# An antibody Fv against an archaeal OB-fold

The binder covered a surface made of strands, a short helix and the loops beside them, where exposed hydrophobic side chains lay among polar groups and open stretches of backbone. This surface belonged to a tRNA/helicase-type nucleic acid binding OB-fold protein from Desulfurococcales, possibly just one domain of it.

Target sequence: MSSKKVLFEGVIVGFESPPGYSDPALFIQGSINNETASFYLLIPREKHNEYMRLGVGQMISGRGVIVSTEPLIIKLIGDEE

Starting antibody Fv: VH: QVQLVQSGAEVKKPGSSVKVSCKASGYTISGSSLHWVRQAPGQGLEWIGYILHGWGSTEYNQKFKDKATITADESTNTAYMELSSLRSEDTAVYYCARLFHGRSYWGQGTLVTVSS VL: DIQMTQSPSTLSASVGDRVTITCSASSSIKIIHWYQQKPGKAPKLLIYTTSNLESGVPARFSGSGSGTEFTLTISSLQPDDFATYYCHQYSSYPSTFGQGTKVEVK

This is the structural model for those sequences.
Amino acid sequence: MSSKKVLFEGVIVGFESPPGYSDPALFIQGSINNETASFYLLIPREKHNEYMRLGVGQMISGRGVIVSTEPLIIKLIGDEE
Amino acid sequence: QVQLVQSGAEVKKPGSSVKVSCKASGYTISGSSLHWVRQAPGQGLEWIGYILHGWGSTEYNQKFKDKATITADESTNTAYMELSSLRSEDTAVYYCARLFHGRSYWGQGTLVTVSS
Amino acid sequence: DIQMTQSPSTLSASVGDRVTITCSASSSIKIIHWYQQKPGKAPKLLIYTTSNLESGVPARFSGSGSGTEFTLTISSLQPDDFATYYCHQYSSYPSTFGQGTKVEVK
């Protein structure tokens, strides 16, 4: 589960902590490996300022690791990971 | 059930300050962005800024960066907005809001009246 | 800043009318939101991400658009729909609202 790497893309539709998390995440409507999905995207703390100024409606894409499937939660990883 | 309950109406003199509170229940305020929006009498809605307390971050409309200070207290689950150097044009209803896709929650509004 | 301009500013309509409100953005944006506000009340979300109805919003409401032009449509106006409507963009700093469209009894 924690090692499953995916490609994601979609629109930021909100800032919300996932169930069981205290820290906010992005909520994304889009796709994971080209399959339509809505999901939480966990942002590493060092990237919070970069993502703080993104608003609802901005497109985002990248690579991540699935850390939960119900609800669907993806952790953002760097391009070299 | 999510609720945002704001402090009561205020009447203030020009040059003074006011601190409006927004107490959240049904969720933890650090887990989501909390926004402040104002509406002057007979006018439209104007976004002031937000706090994303769980990230330790605030963001302001540039128009309000020297007017408003947004903070939060996680132990009381309460957000605050302080308005400084009040002028008559700051007279408005001030709302706090949790804005999220498909779920939007607003406080009841706090009327701040600035008059001599 | 992205300016959101609504048209018309005031609309007189009768129960049963099809009502269309437009919102123009000063530069291209991906999505917008629509709010309804009645006097003395906080705004209420109707439509999020351009076309999705908020829970409990009647199906007579719909939204569409892209780029710089977005619309809110009420297919058959009901007495509960006389209110002021605001479009809202939150995808670009700073977040901005349209100036509002008052829908009033003809």

Every structure and every effect on binding described here was a computational prediction, and none was measured. Residues are numbered sequentially along each chain, not by an antibody numbering scheme. Each step made one or more replacements in the incumbent, the best design up to that point.

## The light-chain edge and the helix face

The first step was light-chain Lys30Arg/Ser91Tyr. Lys30 had rested on target Met59, while Ser91 had touched target Gly57 and hydrogen-bonded through its backbone to Val56 and Gln58. Judged against the starting design, the pair conferred improved predicted binding and became the incumbent. Arg30 kept Met59, and both packed on Gly57 and bonded to its backbone. Tyr91 lost the Val56 bond but lay across Gly57 and Gln58. Glycine leaves backbone exposed, which probably suited these broader side chains, though their contributions could not be separated here.

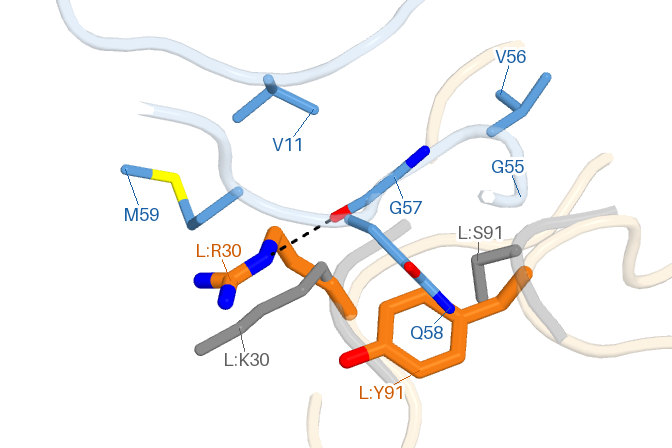
Light-chain Lys30Arg/Ser91Tyr near target Val56 to Met59, with old side chains gray, new ones orange and target residues blue. These views use one predicted model apiece and draw its polar contacts as dashes; the text follows the consensus of the predictions, so the two can differ.

Heavy-chain Gly54Ala added a methyl group to a CDR-H2 residue that had only grazed target Asp23 and Pro24. With this replacement made, binding was likely to be far poorer, and no reliable pose emerged. Glycine can adopt backbone angles that other residues resist, so the loop may have needed it for its shape.

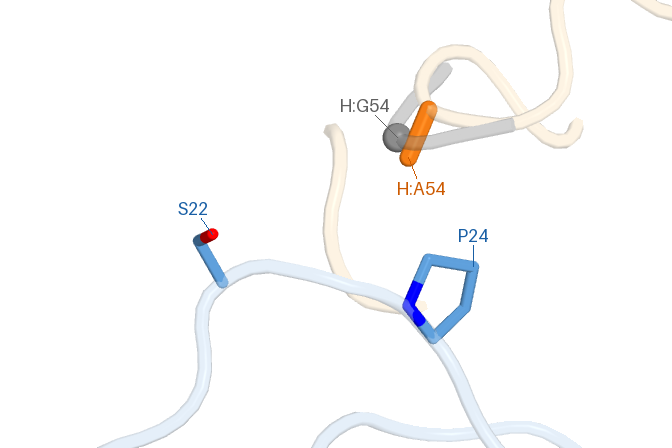
Heavy-chain Gly54Ala beside target Ser22 and Pro24.

Next came heavy-chain Trp55Asp/Phe100Met. Trp55 had nestled among target Phe15, Pro24, Ile43, His48, Tyr51 and Met52 and bonded to the Pro24 backbone, while Phe100 had leaned on Glu16. The pair severely impaired predicted binding, leaving the binder's placement uncertain. A small charged side chain in a largely hydrophobic pocket was the likelier culprit, but it was not tested alone.

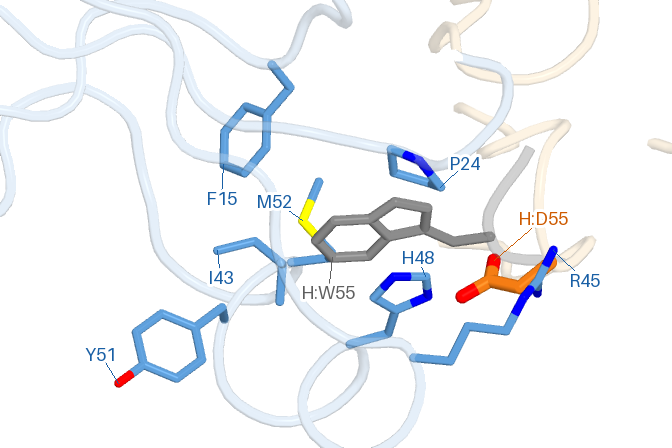
Heavy-chain Trp55Asp among target Phe15, Pro24, Ile43, His48, Tyr51 and Met52.

Heavy-chain Ser57Ile/Phe100Asn altered residues that had touched target Met52 and Glu16, respectively. With both applied, predicted binding was roughly maintained, and the incumbent stayed. Ile57 still met Met52, and heavy-chain Asn100 and His101 both hydrogen-bonded to Glu16. However, heavy-chain Tyr50 and Trp55 no longer packed on Met52, and Ser32 lost its bond to the target Phe15 backbone. Gains and losses may have cancelled.

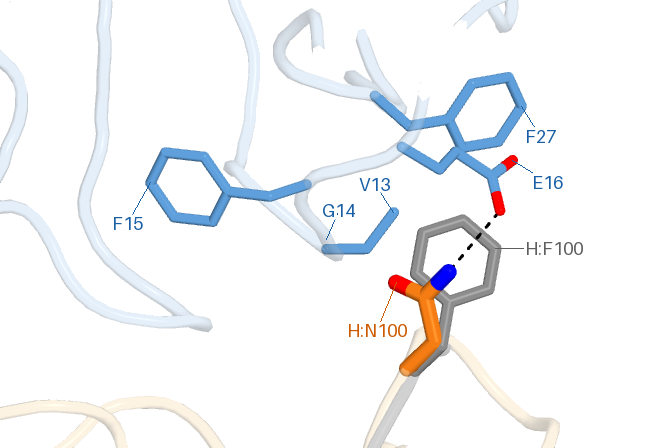
Heavy-chain Phe100Asn near target Phe15, Glu16 and Phe27.

## The target's flanking loops

Heavy-chain Gly31Arg/Ser32Val changed CDR-H1, where Gly31 had hydrogen-bonded to target Ser17 and Ser32 to the Phe15 backbone. With these replacements, the binder was expected to bind much less tightly. Arg31 kept Ser17 and reached the backbone of target Pro18 and Tyr21, while Val32 touched Glu16 but had no hydroxyl to offer. Heavy-chain Trp55 came off Phe15, and Phe100 moved from Glu16 to Val56. The new bonds at the rim apparently did not make up for a disturbed center.

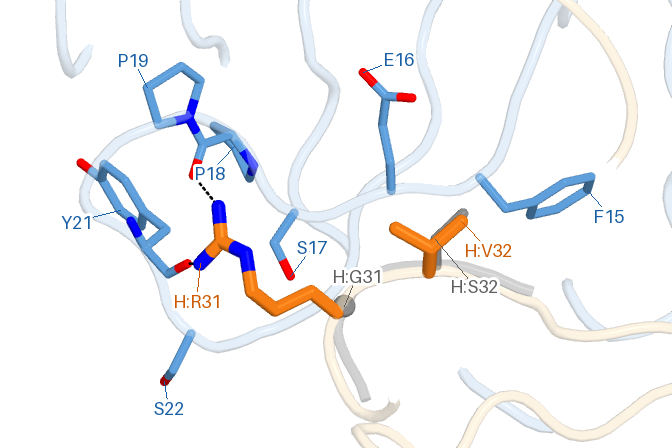
Heavy-chain Gly31Arg/Ser32Val along target Phe15 to Ser22.

Light-chain Tyr90Arg replaced a residue that had packed on target Val56 and formed a backbone-to-backbone bond with it. Against the incumbent, it conferred improved predicted binding and was carried forward. Arg90 made the same contacts, as arginine's long aliphatic stem can. Elsewhere, heavy-chain His101 gained a bond to target Gln29, while heavy-chain Gly31 and Ser32 gave up bonds to Ser17 and Phe15. The contacts did not clearly explain the gain.

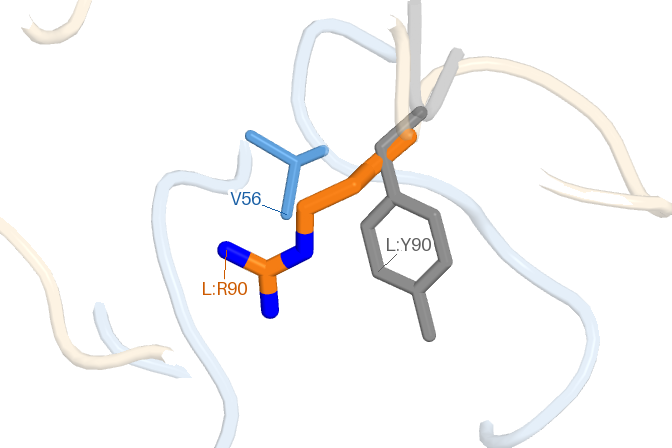
Light-chain Tyr90Arg beside target Val56.

The following step combined heavy-chain Gly54Met with light-chain Arg30Ser. Gly54 had skimmed target Asp23 and Pro24, and Arg30 had covered Val11, Gly57 and Met59. With both made, binding was likely to be far poorer. Met54 found room against target Ser22, Asp23 and Pro24, but heavy-chain Tyr50 and Trp55 lost their bonds to the target backbone, and Leu52 left Pro24. Ser30 kept only the bond to Gly57. A shifted CDR-H2 and reduced light-chain packing could each have contributed.

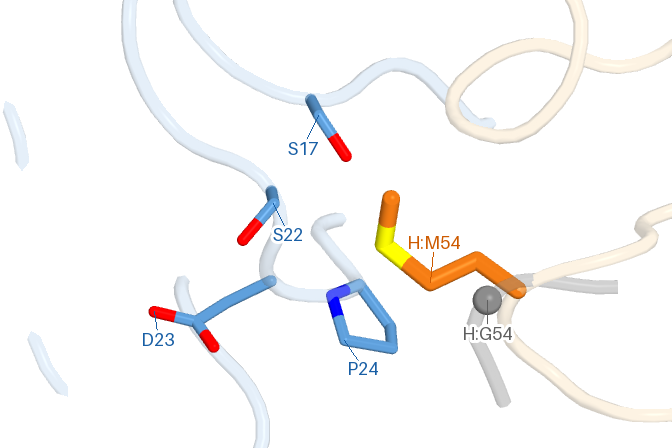
Heavy-chain Gly54Met near target Ser22, Asp23 and Pro24.

Heavy-chain Gly54Tyr/Trp55Ile changed both the glycine beside target Pro24 and the tryptophan in the adjoining pocket. The pair greatly weakened predicted binding, and no dependable pose was found. Isoleucine is hydrophobic, but it lacks the broad ring and the hydrogen-bond donor of tryptophan. Losing the glycine might also have been enough by itself.

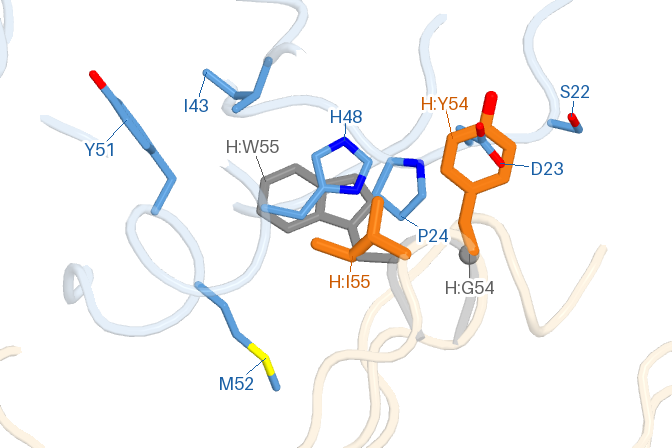
Heavy-chain Gly54Tyr/Trp55Ile, laid onto the earlier design's pose, near target Pro24, His48, Tyr51 and Met52.

Heavy-chain Gly31Ser was then paired with light-chain Arg90Tyr. The old residues had made backbone bonds to target Ser17 and Val56, respectively. With both applied, predicted binding was sharply reduced. Ser31 kept its bond, whereas Tyr90 packed on target Gly55 and Val56 without one. Heavy-chain Arg98 gained a salt bridge to Glu16, but His101 lost Phe27 and Gln29, and light-chain Arg30 lost its bond to Gly57. Undoing the earlier arginine gain probably accounted for some of the drop, and the serine may have added to it.

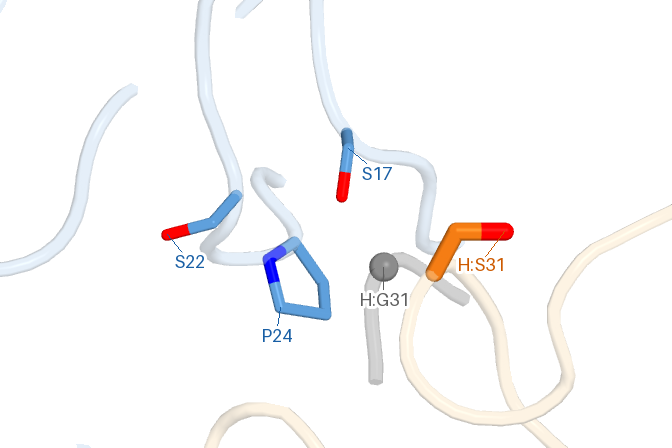
Heavy-chain Gly31Ser near target Ser17, Ser22 and Pro24.

## The pocket and the strands

Heavy-chain Trp55Thr with light-chain Tyr91Ser removed one ring from the pocket lined by target Phe15 and Met52, and another from Gly57 and Gln58. The binder was expected to bind far less tightly, and it could not be placed with confidence. These small polar side chains presumably left both patches poorly covered.

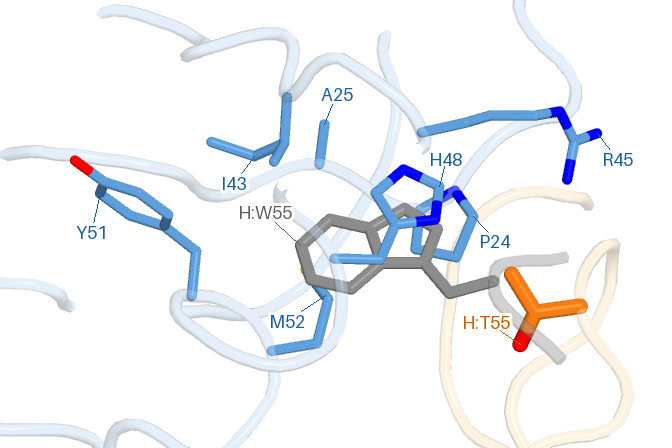
Heavy-chain Trp55Thr among target Pro24, Ile43, His48, Tyr51 and Met52.

In heavy-chain Ser32Pro/His101Asn, Ser32 had touched target Glu16, while His101 had packed on Val13 and Phe27 and bonded to Glu16 and Gln29. Relative to the incumbent, the pair conferred greatly diminished predicted binding. Pro32 only brushed target Phe15, Asn101 scarcely reached Val13, and heavy-chain Gly31 lost its backbone bond to Ser17. Proline may have bent CDR-H1, and asparagine seemed a poor substitute for a ring against the strands.

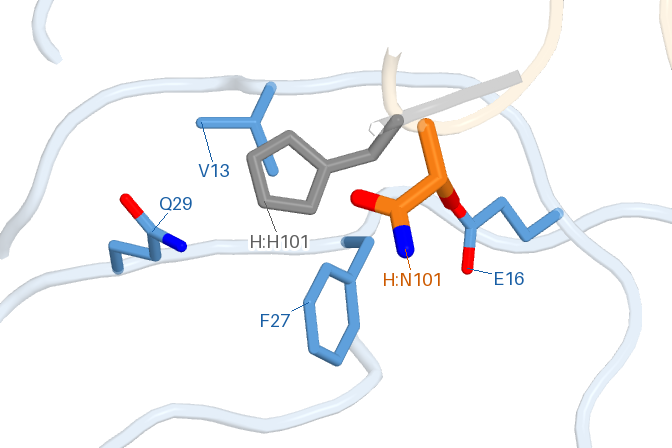
Heavy-chain His101Asn near target Val13, Glu16, Phe27 and Gln29.

Light-chain Tyr91Ser was next tried alone, removing the ring that had lain on target Gly57 and Gln58. With this replacement made, binding was likely to be poorer. Ser91 hydrogen-bonded to target Val56 and Gln58, but its position no longer supplied the packing, and light-chain Arg30 also stopped packing on Gly57. This isolated a predicted benefit of Tyr91 and suggested that covering the surface mattered more here than extra hydrogen bonds.

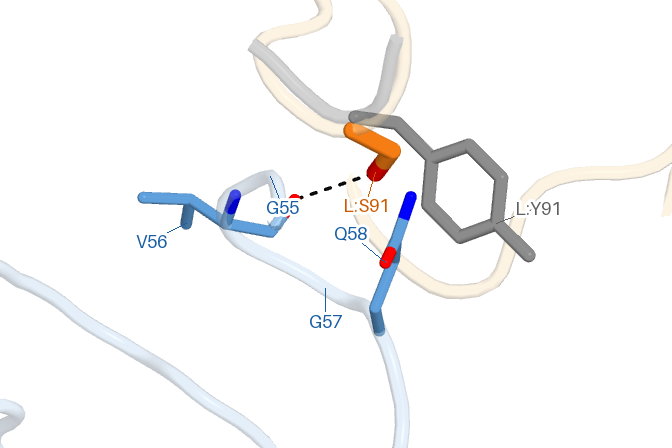
Light-chain Tyr91Ser along target Gly55 to Gln58.

Light-chain Arg90Tyr/Tyr91Phe altered the neighbors that had held target Val56 and the Gly57 to Gln58 stretch. The pair impaired predicted binding. Yet Tyr90 and Phe91 preserved the old contacts, and Phe91 added a backbone bond to Val56, so the contacts offered no explanation. The result fitted the earlier preference for Arg90 and left the value of the Tyr91 hydroxyl unresolved.

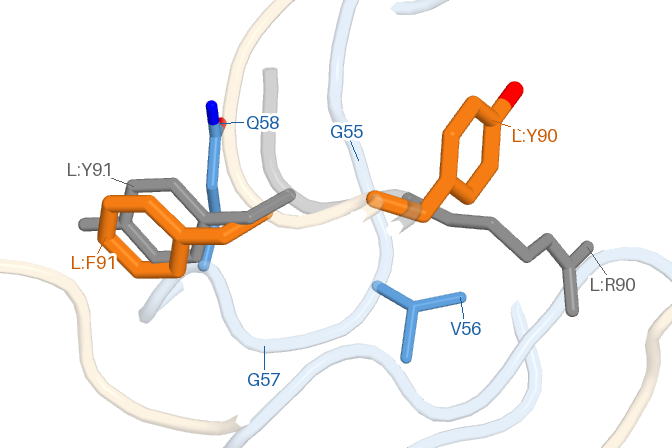
Light-chain Arg90Tyr/Tyr91Phe along target Gly55 to Gln58.

## Around the target's Phe15 and helix

Heavy-chain Ser32Arg/Ser57Met lengthened both serines. Ser32 had touched target Glu16, and Ser57 had bonded to Asn49 and packed on Met52. With the pair applied, predicted binding was reduced. Arg32 touched Glu16 without forming a salt bridge, and Met57 kept Met52 but lost Asn49. Heavy-chain Tyr50 and Trp55 lost their bonds to the target backbone, and Leu52 left Phe15, suggesting that CDR-H2 had been unsettled.

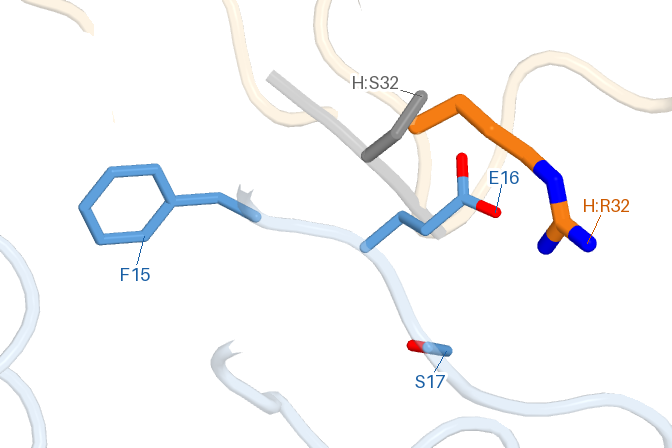
Heavy-chain Ser32Arg near target Phe15, Glu16 and Ser17.

Heavy-chain Gly31Asp/Gly54Trp replaced the glycine bonded to target Ser17 and the one grazing Asp23 and Pro24. The binder was expected to bind much less tightly, and no trustworthy pose resulted. The blame could not be divided, although the outcome matched those of the other designs that put a side chain at either position.

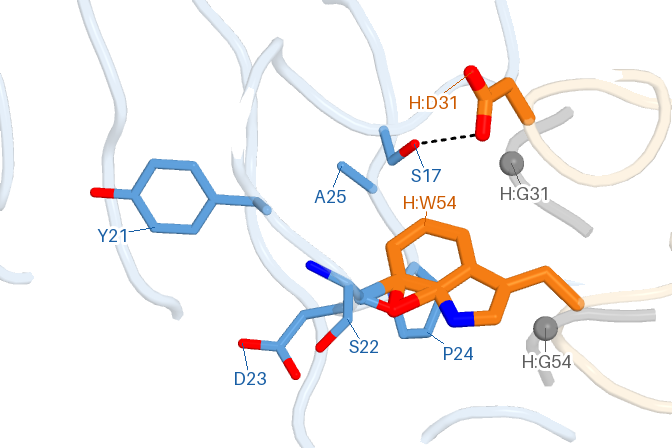
Heavy-chain Gly31Asp/Gly54Trp near target Ser17, Ser22, Asp23 and Pro24.

Heavy-chain Ser33Leu/Ser57Leu changed a serine that had hardly reached target Phe15 and the one that had met Asn49 and Met52. Judged against the incumbent, the pair conferred improved predicted binding and was kept. Leu33 packed on Phe15, and Leu57 traded the hydrogen bond for packing along His48, Asn49 and Met52. Heavy-chain Arg98 also gained a salt bridge to target Glu16, although His101 left Phe27. The leucines probably extended the hydrophobic contact around heavy-chain Trp55, but neither was tested alone.

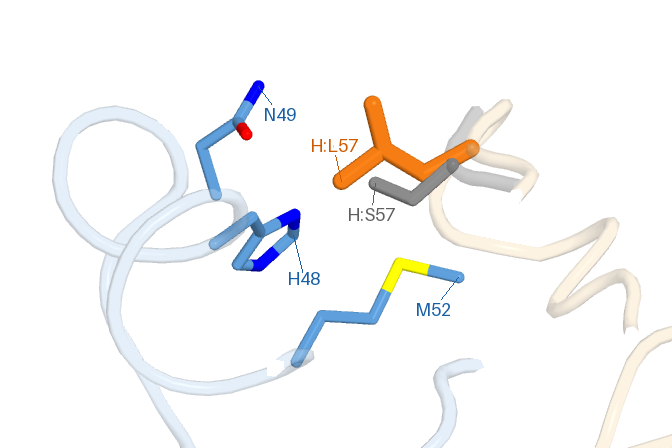
Heavy-chain Ser57Leu beside target His48, Asn49 and Met52.

## The whole interface

The best design carried heavy-chain Ser33Leu/Ser57Leu and light-chain Lys30Arg/Tyr90Arg/Ser91Tyr. Its interface was modelled with confidence, and it was predicted to bind far better than the starting design.

Final sequence: VH: QVQLVQSGAEVKKPGSSVKVSCKASGYTISGSLLHWVRQAPGQGLEWIGYILHGWGLTEYNQKFKDKATITADESTNTAYMELSSLRSEDTAVYYCARLFHGRSYWGQGTLVTVSS VL: DIQMTQSPSTLSASVGDRVTITCSASSSIRIIHWYQQKPGKAPKLLIYTTSNLESGVPARFSGSGSGTEFTLTISSLQPDDFATYYCHQRYSYPSTFGQGTKVEVK

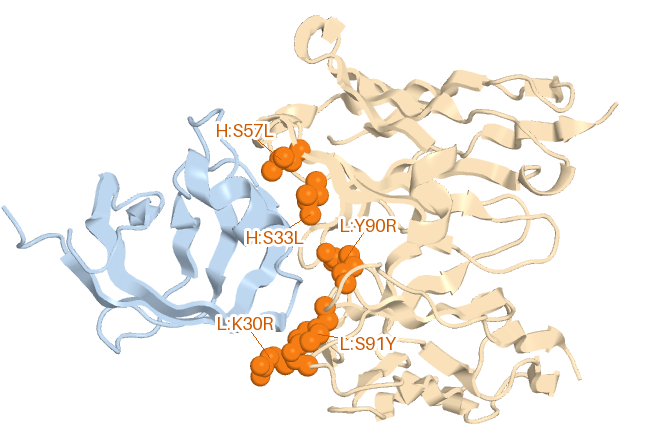
The whole final complex, with the target pale blue, the binder pale orange and side chains that differ from the start shown as orange spheres.

The predictions favored a hydrophobic center, with heavy-chain Trp55 in the pocket formed by target Phe15, Pro24, Ile43, His48, Tyr51 and Met52. Around it lay heavy-chain Tyr50 and leucines at 33, 52 and 57. On the strands, heavy-chain Phe100 and His101 supplied rings, while Arg98 and Arg103 paired with target Glu16. Heavy-chain Glu59 paired with target Arg53 on the helix. Along target Val56 to Met59, the predictions favored long or broad side chains combined with backbone hydrogen bonds, as supplied by light-chain Arg30, Arg90 and Tyr91.

The clearest things to avoid were a side chain at heavy-chain 54 and a return to serine at light-chain 91, each supported by a lone replacement. Designs that replaced heavy-chain Gly31, Ser32, Trp55 or His101 were also predicted to bind worse, though always with another change alongside. Overall, the predictions favored filling out the hydrophobic contact while leaving the loop glycines and the central tryptophan in place.